Scientist: The target is the phage tail assembly protein from Allobaculum stercoricanis, and the binder is a minibinder of 67 residues.
Target sequence: MAQKFSFKKLKKAIFPVELPDGTTVTLREPTKAELEAINDAGQQEDMVSLLALALSANLEGKTFSAEDFDEFSVTELLQFSQAYTDFINELYPKN
Starting binder, our first reference: MPRRSSLLRFMMRFSNRFLDEHPDDDDADEEFEELIEELADEGIDPDEIELVLPYVEFMRRIRRILS

Folding the sequences together gives this model.
Amino acid sequence: MAQKFSFKKLKKAIFPVELPDGTTVTLREPTKAELEAINDAGQQEDMVSLLALALSANLEGKTFSAEDFDEFSVTELLQFSQAYTDFINELYPKN
Amino acid sequence: MPRRSSLLRFMMRFSNRFLDEHPDDDDADEEFEELIEELADEGIDPDEIELVLPYVEFMRRIRRILS
């Protein structure tokens, strides 16, 4: 008897994030389209749009924009990008 | 010094140029040190420059996943 594959039963990695204002979002694996948008923001040299796209890949259905990062320092933005990188590396381990 | 958004854009521009020139070269340490020196010449804080390597690695990973 053949085993049934179910997209709903796949194990899903998450990355809980608490923003400075106390807002909590649970990041999920981005779709290919979301990864393409993240890459395009990087090519356009737009760090805050890149991170807003990353945060918008969440389970709560929240959408973030560049304006949500107006109060962040360069260091805070870069440190969050490092944390997101660690999450991406867990999703797609090197072989 | 430039405003935050100009600073980040500058760092990302130099990082993108480095990635375009060295897409798969793990032994590009000498060229990476040149990138670091260019950023320092533009007046970027050493503590911020220290975070460039993680960003470069992140973008290299994304590019490989999408390729």
The structures and the effects on binding we discuss are all computed, and none of them has been measured. The first design combines two substitutions, L8V in the binder's first helix and R61K in its third. How does it compare with the reference?

Colleague: The pair is predicted to be neutral, so the reference stays as it is. L8 lies against the target's M47, V74 and L78, and V8 keeps M47 and L78 but loses V74. R61 hydrogen-bonds through its side chain to the backbone of the target's Y92 and P93. K61 bonds instead to N89 and to the backbone of N89 and Y92. A likely reason for the small effect is that both swaps preserve character: oily for oily, positive for positive.

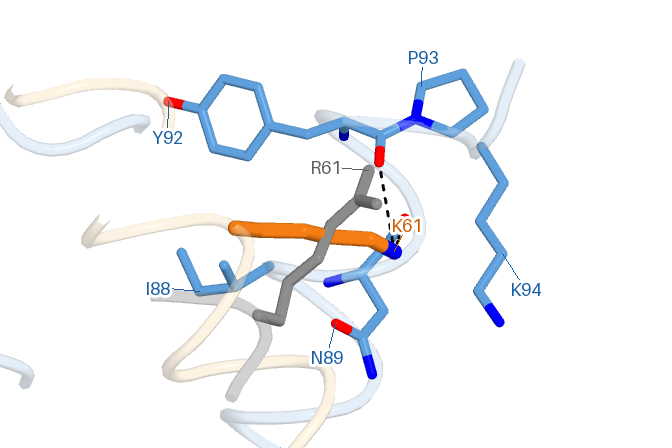
Close-up of R61K near the target's N89, Y92 and P93, with the old side chain in gray, the new one in orange and the target's residues in blue. Dashes in these pictures mark polar contacts in a single prediction; the discussion ignores those that don't recur across predictions.

Scientist: Next is Y55H with L66Y, both in the third helix. What happens there?

Colleague: Together they are predicted to be harmful, and neither is kept. H55 still touches the target's M47, as Y55 does. L66 sits against L35, E36 and N39, while Y66 keeps E36 and N39 but loses L35. Elsewhere, the binder's L8 loses M47 and R9 loses E45. Perhaps a more polar side chain suits neither spot, but the two changes come together, so the blame can't be divided.

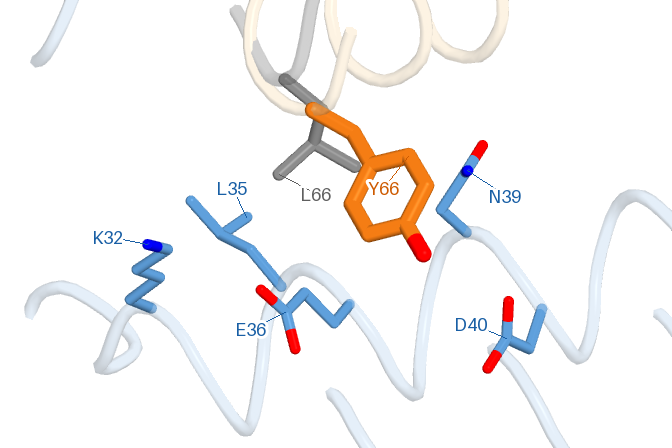
Close-up of L66Y, with the target's L35, E36 and N39 among the residues drawn.

Scientist: Then a single substitution near the end of the first helix: N16L. Does the reference change?

Colleague: No, N16L is predicted to be harmful. In the reference, the side chain of N16 hydrogen-bonds to the backbone of the target's G42. L16 rests on Q43 instead, and the hydrogen bond is gone. Leucine's side chain can't form one, which is the probable reason for the loss. As this is the only change, the result belongs to position 16.

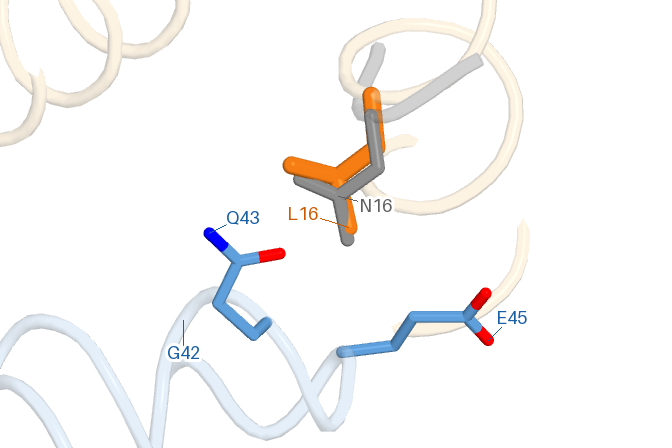
Close-up of N16L beside the target's G42, Q43 and E45.

Scientist: How about R63N and I65L, close together in the third helix?

Colleague: That design is predicted to be very harmful, so the reference stands. R63 only grazes the target's N39 and Q43, whereas N63 gains a hydrogen bond to N39. Residue 65 rests on Y92 either way. The binder's L8 also loses M47, and R9 loses E45. These contacts don't account for so large a drop. Losing the positive charge of R63 may contribute, but the pair leaves that open.

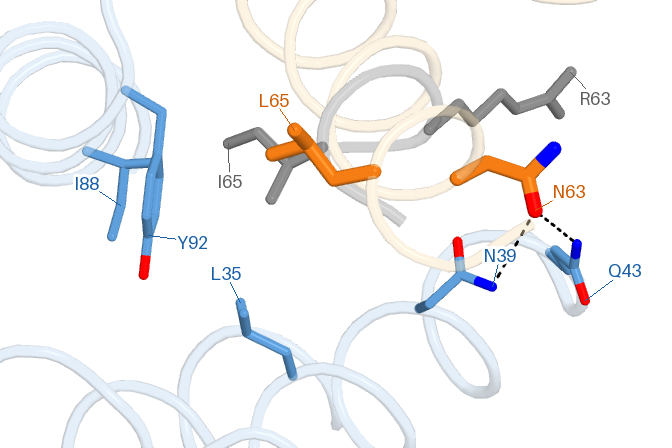
Close-up of I65L and R63N, with the target's N39, Q43 and Y92 among the residues drawn.

Scientist: Now L8F in the first helix, together with P54V in the third. Where does that land?

Colleague: This pair is predicted to be helpful, and both substitutions are carried forward into a new reference. L8 touches the target's M47, V74 and L78, while F8 reaches M47, V48 and L77. V54 keeps the contact P54 has with Q82 and adds S81. Y55 also gains a side-chain hydrogen bond to the backbone of G42, though the binder's R4 and L7 both lose V74. A larger, aromatic side chain plausibly fills this oily patch better, but the gain can't be assigned to F8 or V54 alone.

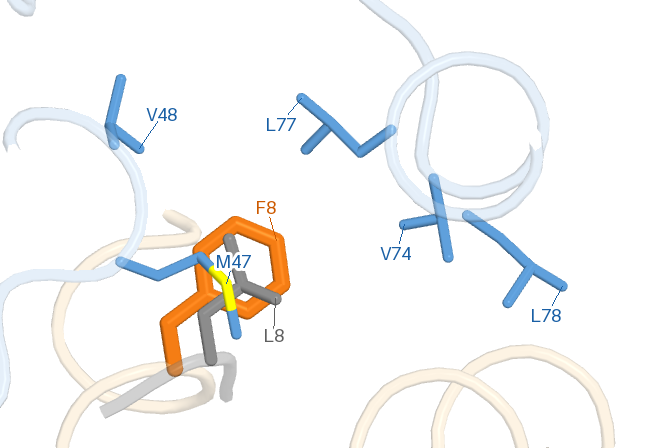
Close-up of L8F among the target's M47, V48, V74, L77 and L78.

Scientist: On that new reference, the next design carries E48I and R63L, both in the third helix. What do the predictions say?

Colleague: They call it very harmful, and the reference is unchanged. E48 lies against the target's V74, but I48 makes only slight contact with it. R63 and L63 both merely brush N39 and Q43. The binder's F8 also loses V48. Both substitutions replace a charged side chain with an oily one, which may be unfavorable at the edge of the interface, but the design doesn't show which one matters more.

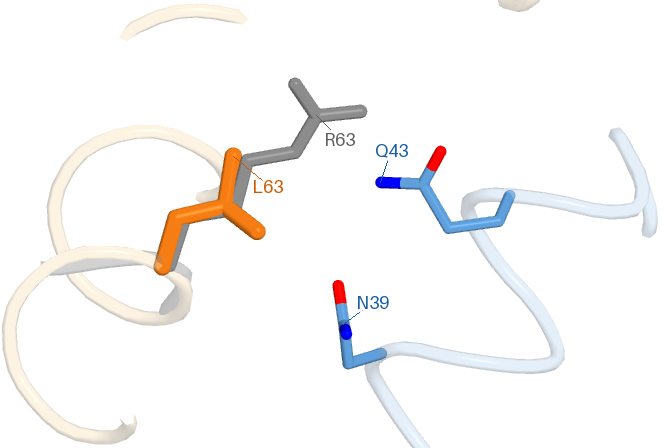
Close-up of R63L near the target's N39 and Q43.

Scientist: Position 55 comes up again, this time alone, as Y55S. How does it fare?

Colleague: Y55S is predicted to be very harmful. In this reference, Y55 hydrogen-bonds through its side chain to the backbone of the target's G42 and lies against G42, M47 and L50. S55 has no lasting contact with the target. The binder's M12 loses D46 and L51 loses M47, while R9 gains a salt bridge with E45 and M59 reaches G42. The likely reason is size: serine is too small to replace the ring. The reference keeps Y55.

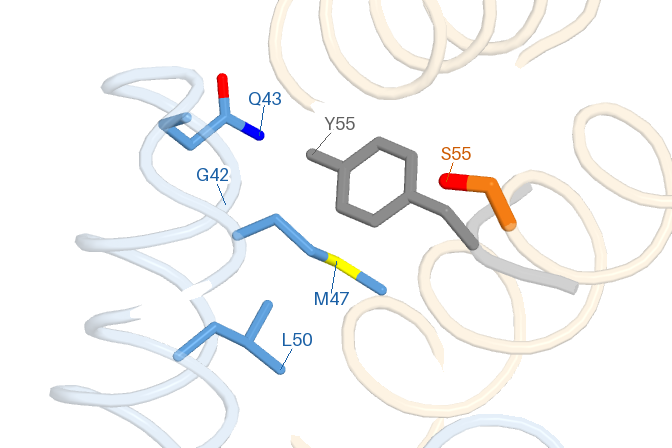
Close-up of Y55S beside the target's G42, Q43, M47 and L50.

Scientist: And Y55N, with a somewhat larger polar side chain?

Colleague: It too is predicted to be harmful, though the drop is smaller than for serine. N55 makes no steady contact with the target, so the hydrogen bond to G42 and the packing against M47 and L50 both go. V54 gains L78 and M59 gains G42, but M12 loses D46. Asparagine has no aromatic ring to cover that oily surface, which probably matters here. Y55 stays in the reference.

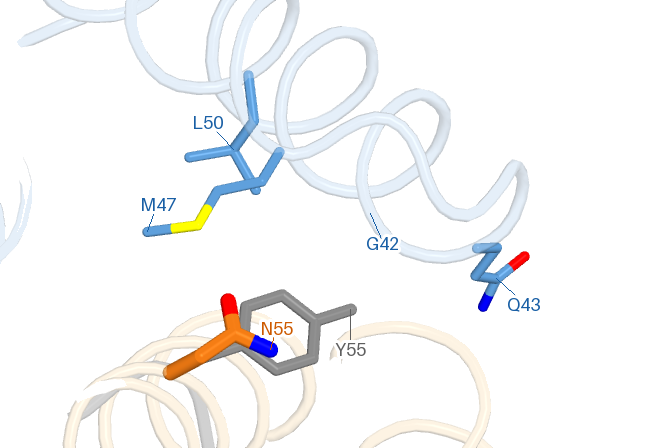
Close-up of Y55N beside the target's G42, Q43, M47 and L50.

Scientist: What about P2R, in the loop ahead of the first helix?

Colleague: P2R is predicted to be neutral, and P2 is retained. Neither side chain touches the target steadily. The one listed difference is that the binder's F8 loses its contact with M47. With position 2 clear of the target, a small effect is unsurprising.

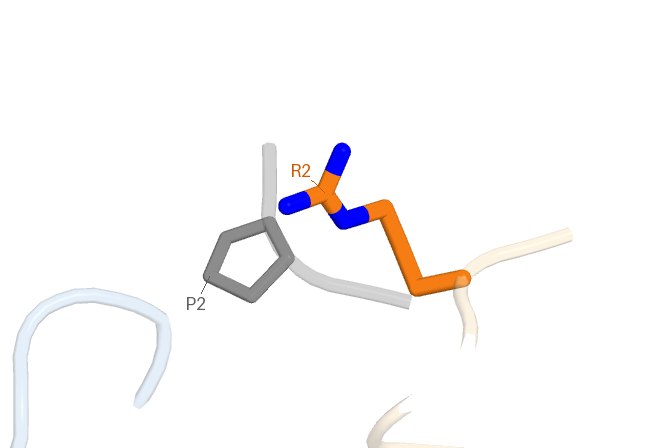
Close-up of P2R, with the old binder laid onto the new pose and no target residue close enough to be drawn.

Scientist: Next, R9K in the first helix is paired with I62E in the third. Is it an improvement?

Colleague: No, the pair is predicted to be very harmful, and the reference stays put. R9 rests against the target's E45, and I62 against N39. For the new design the model settles on no reliable placement, so K9 and E62 have no contacts worth reading. R9K keeps the positive charge, whereas I62E puts a negative charge in place of an oily side chain. That makes I62E the likelier culprit, but this design can't prove it.

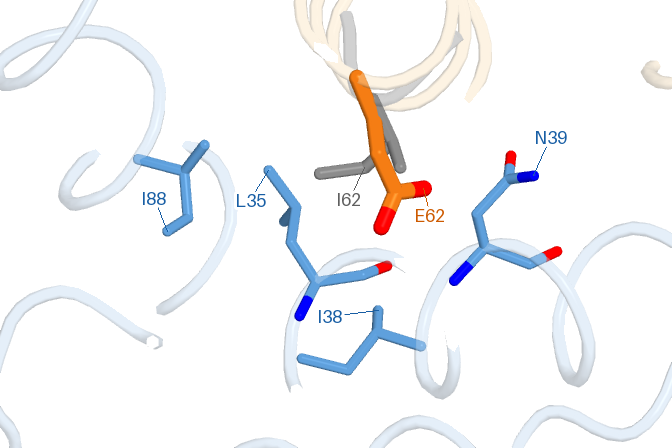
Close-up of I62E, with the target's L35, I38, N39 and I88 drawn.

Scientist: R61K returns, now with F58L, again in the third helix. What is the outcome?

Colleague: This pair is predicted to be helpful, and both substitutions join the reference. F58 touches the target's I38, L50, Y84 and T85, while L58 keeps Y84 and T85 and adds I88. R61 hydrogen-bonds to N89 and to the backbone of Y92. K61 bonds to the backbone of Y92 and N95 and lies against N89, Y92 and N95. The binder's D47 also gains a hydrogen bond to T75, although I62 and L66 both lose N39. Leucine is smaller but still oily, so it may simply fit better at 58. R61K is neutral alongside L8V, but that is a different background, so the credit stays shared.

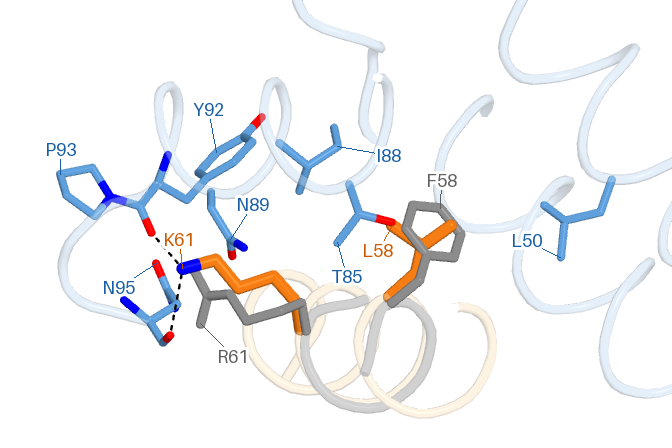
Close-up of R61K and F58L, with the target's T85, I88, N89, Y92 and N95 among the residues drawn.

Scientist: Then L51I, also in the third helix. Does the shape of the side chain matter there?

Colleague: Apparently not much, as L51I is predicted to be neutral. Both L51 and I51 lie against the target's M47, L77 and L78. The only listed loss is the contact between the binder's E48 and V74. The two side chains are equally oily and the same size, which fits the result. L51 stays.

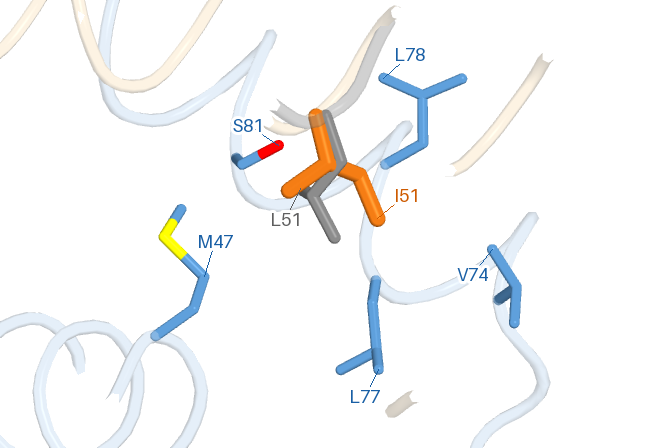
Close-up of L51I, with the target's M47, L77 and L78 among the residues drawn.

Scientist: What does L7R do, back in the first helix?

Colleague: L7R is predicted to be helpful, and it is carried forward. Neither L7 in this reference nor R7 steadily touches the target, and nearby the binder's D47 loses L78 and L51 loses L77. The contacts therefore don't explain the gain. One possibility is that a charged side chain is more at ease than an oily one where it faces water.

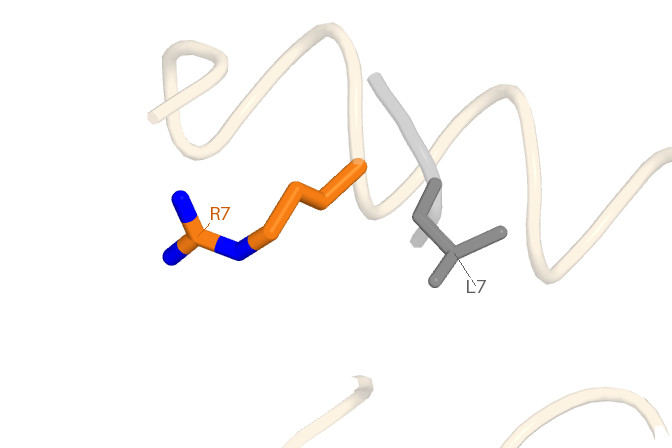
Close-up of L7R, with the old binder laid onto the new pose and no target residue close enough to be drawn.

Scientist: L66I is next, near the end of the third helix. Better or worse?

Colleague: Neither: it is predicted to be neutral, and L66 remains. L66 lies against the target's L35 and E36, and I66 touches those plus K32 and N39. The binder's I65 gains L35, while K61 loses N89. The extra contacts bring no predicted benefit, perhaps because one oily side chain replaces another of equal size.

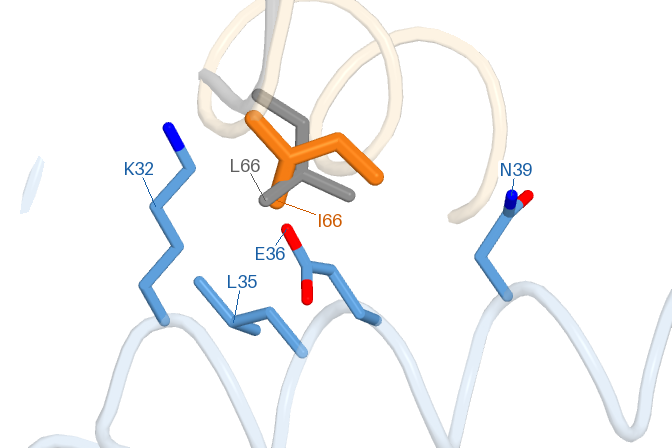
Close-up of L66I beside the target's K32, L35, E36 and N39.

Scientist: Now F8P in the first helix with E48W in the third. How do they do?

Colleague: The pair is predicted to be harmful, so neither is adopted. F8 sits against the target's M47, V48 and L77, and P8 has no steady contact at all. W48 still touches V74, as E48 does. The binder's R4 also loses a hydrogen bond to the backbone of F72. Proline removes the aromatic ring and tends to disrupt helices, so F8P is the more probable cause, though E48W isn't cleared.

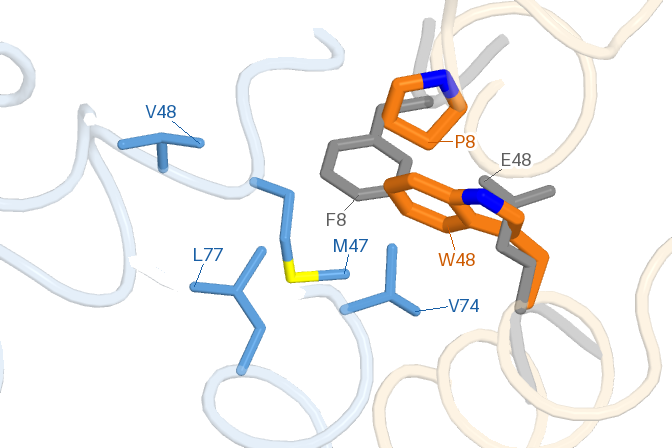
Close-up of F8P and E48W among the target's M47, V48, V74 and L77.

Scientist: And E48D with R63Q, both in the third helix?

Colleague: They are predicted to be harmful together, and the reference holds. D48 makes only faint contact with the target's V74, where E48 rests against it. Q63 gains a hydrogen bond to N39, which R63 lacks. Elsewhere, K61 loses N89 and R64 loses N95, while R4 gains V48 and M59 gains G42. Aspartate is shorter than glutamate, which may explain the weaker touch on V74. Which change costs more is unclear.

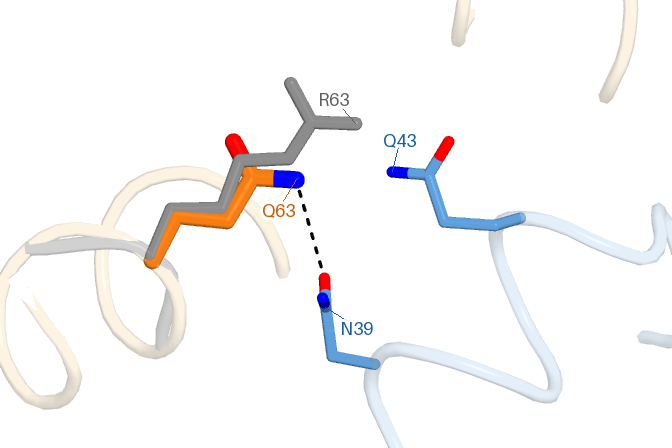
Close-up of R63Q near the target's N39 and Q43.

Scientist: Which design finishes on top?

Colleague: The reference that includes L7R. It carries L7R, L8F, P54V, F58L and R61K, and it is predicted to be far better than the starting binder.
Final binder: MPRRSSRFRFMMRFSNRFLDEHPDDDDADEEFEELIEELADEGIDPDEIELVLVYVELMRKIRRILS

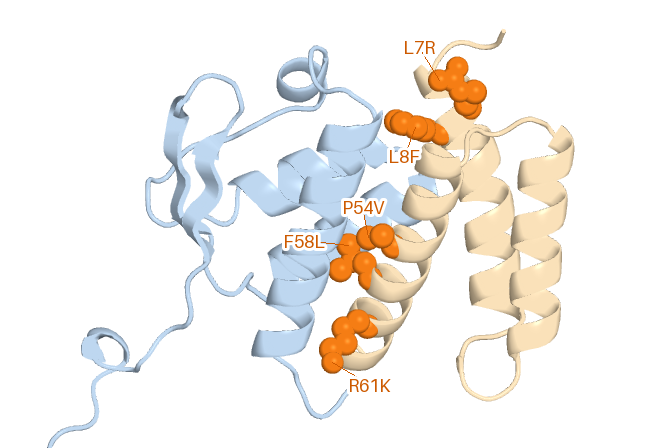
The whole final complex, with the target in pale blue, the binder in pale orange and the side chains that differ from the start as orange spheres.

Scientist: So what does this target want from a binder?

Colleague: The predictions favor two binder helices, the first and third, that offer oily side chains in the middle and polar or charged ones around them. Position 55 is the clearest case. Tyrosine covers the target's G42, M47 and L50, and serine and asparagine each fail alone; histidine also loses, but alongside L66Y. Position 16 needs a side chain that can hydrogen-bond to the backbone of G42, as asparagine does and leucine can't.

Position 8 should be oily, to meet M47, V48 and L77. Phenylalanine is in the best design, though its gain is shared with P54V, and proline is best avoided. Leucine suits 58, where it meets Y84, T85 and I88, and lysine suits 61, near N89, Y92 and N95, but their benefit arrives as a pair. Positions 51 and 66 accept leucine or isoleucine. At 62, an oily side chain facing L35 and I38 looks safer than an acid, though that evidence is also from a pair.

Keep E48 and R63 for now. Every design that changes either one is predicted to do worse, but always with a second substitution, so the case is suggestive. At 63, even a new hydrogen bond to N39 doesn't rescue the design. Finally, a position without target contact can still count: arginine is favored over leucine at 7, while position 2 seems indifferent.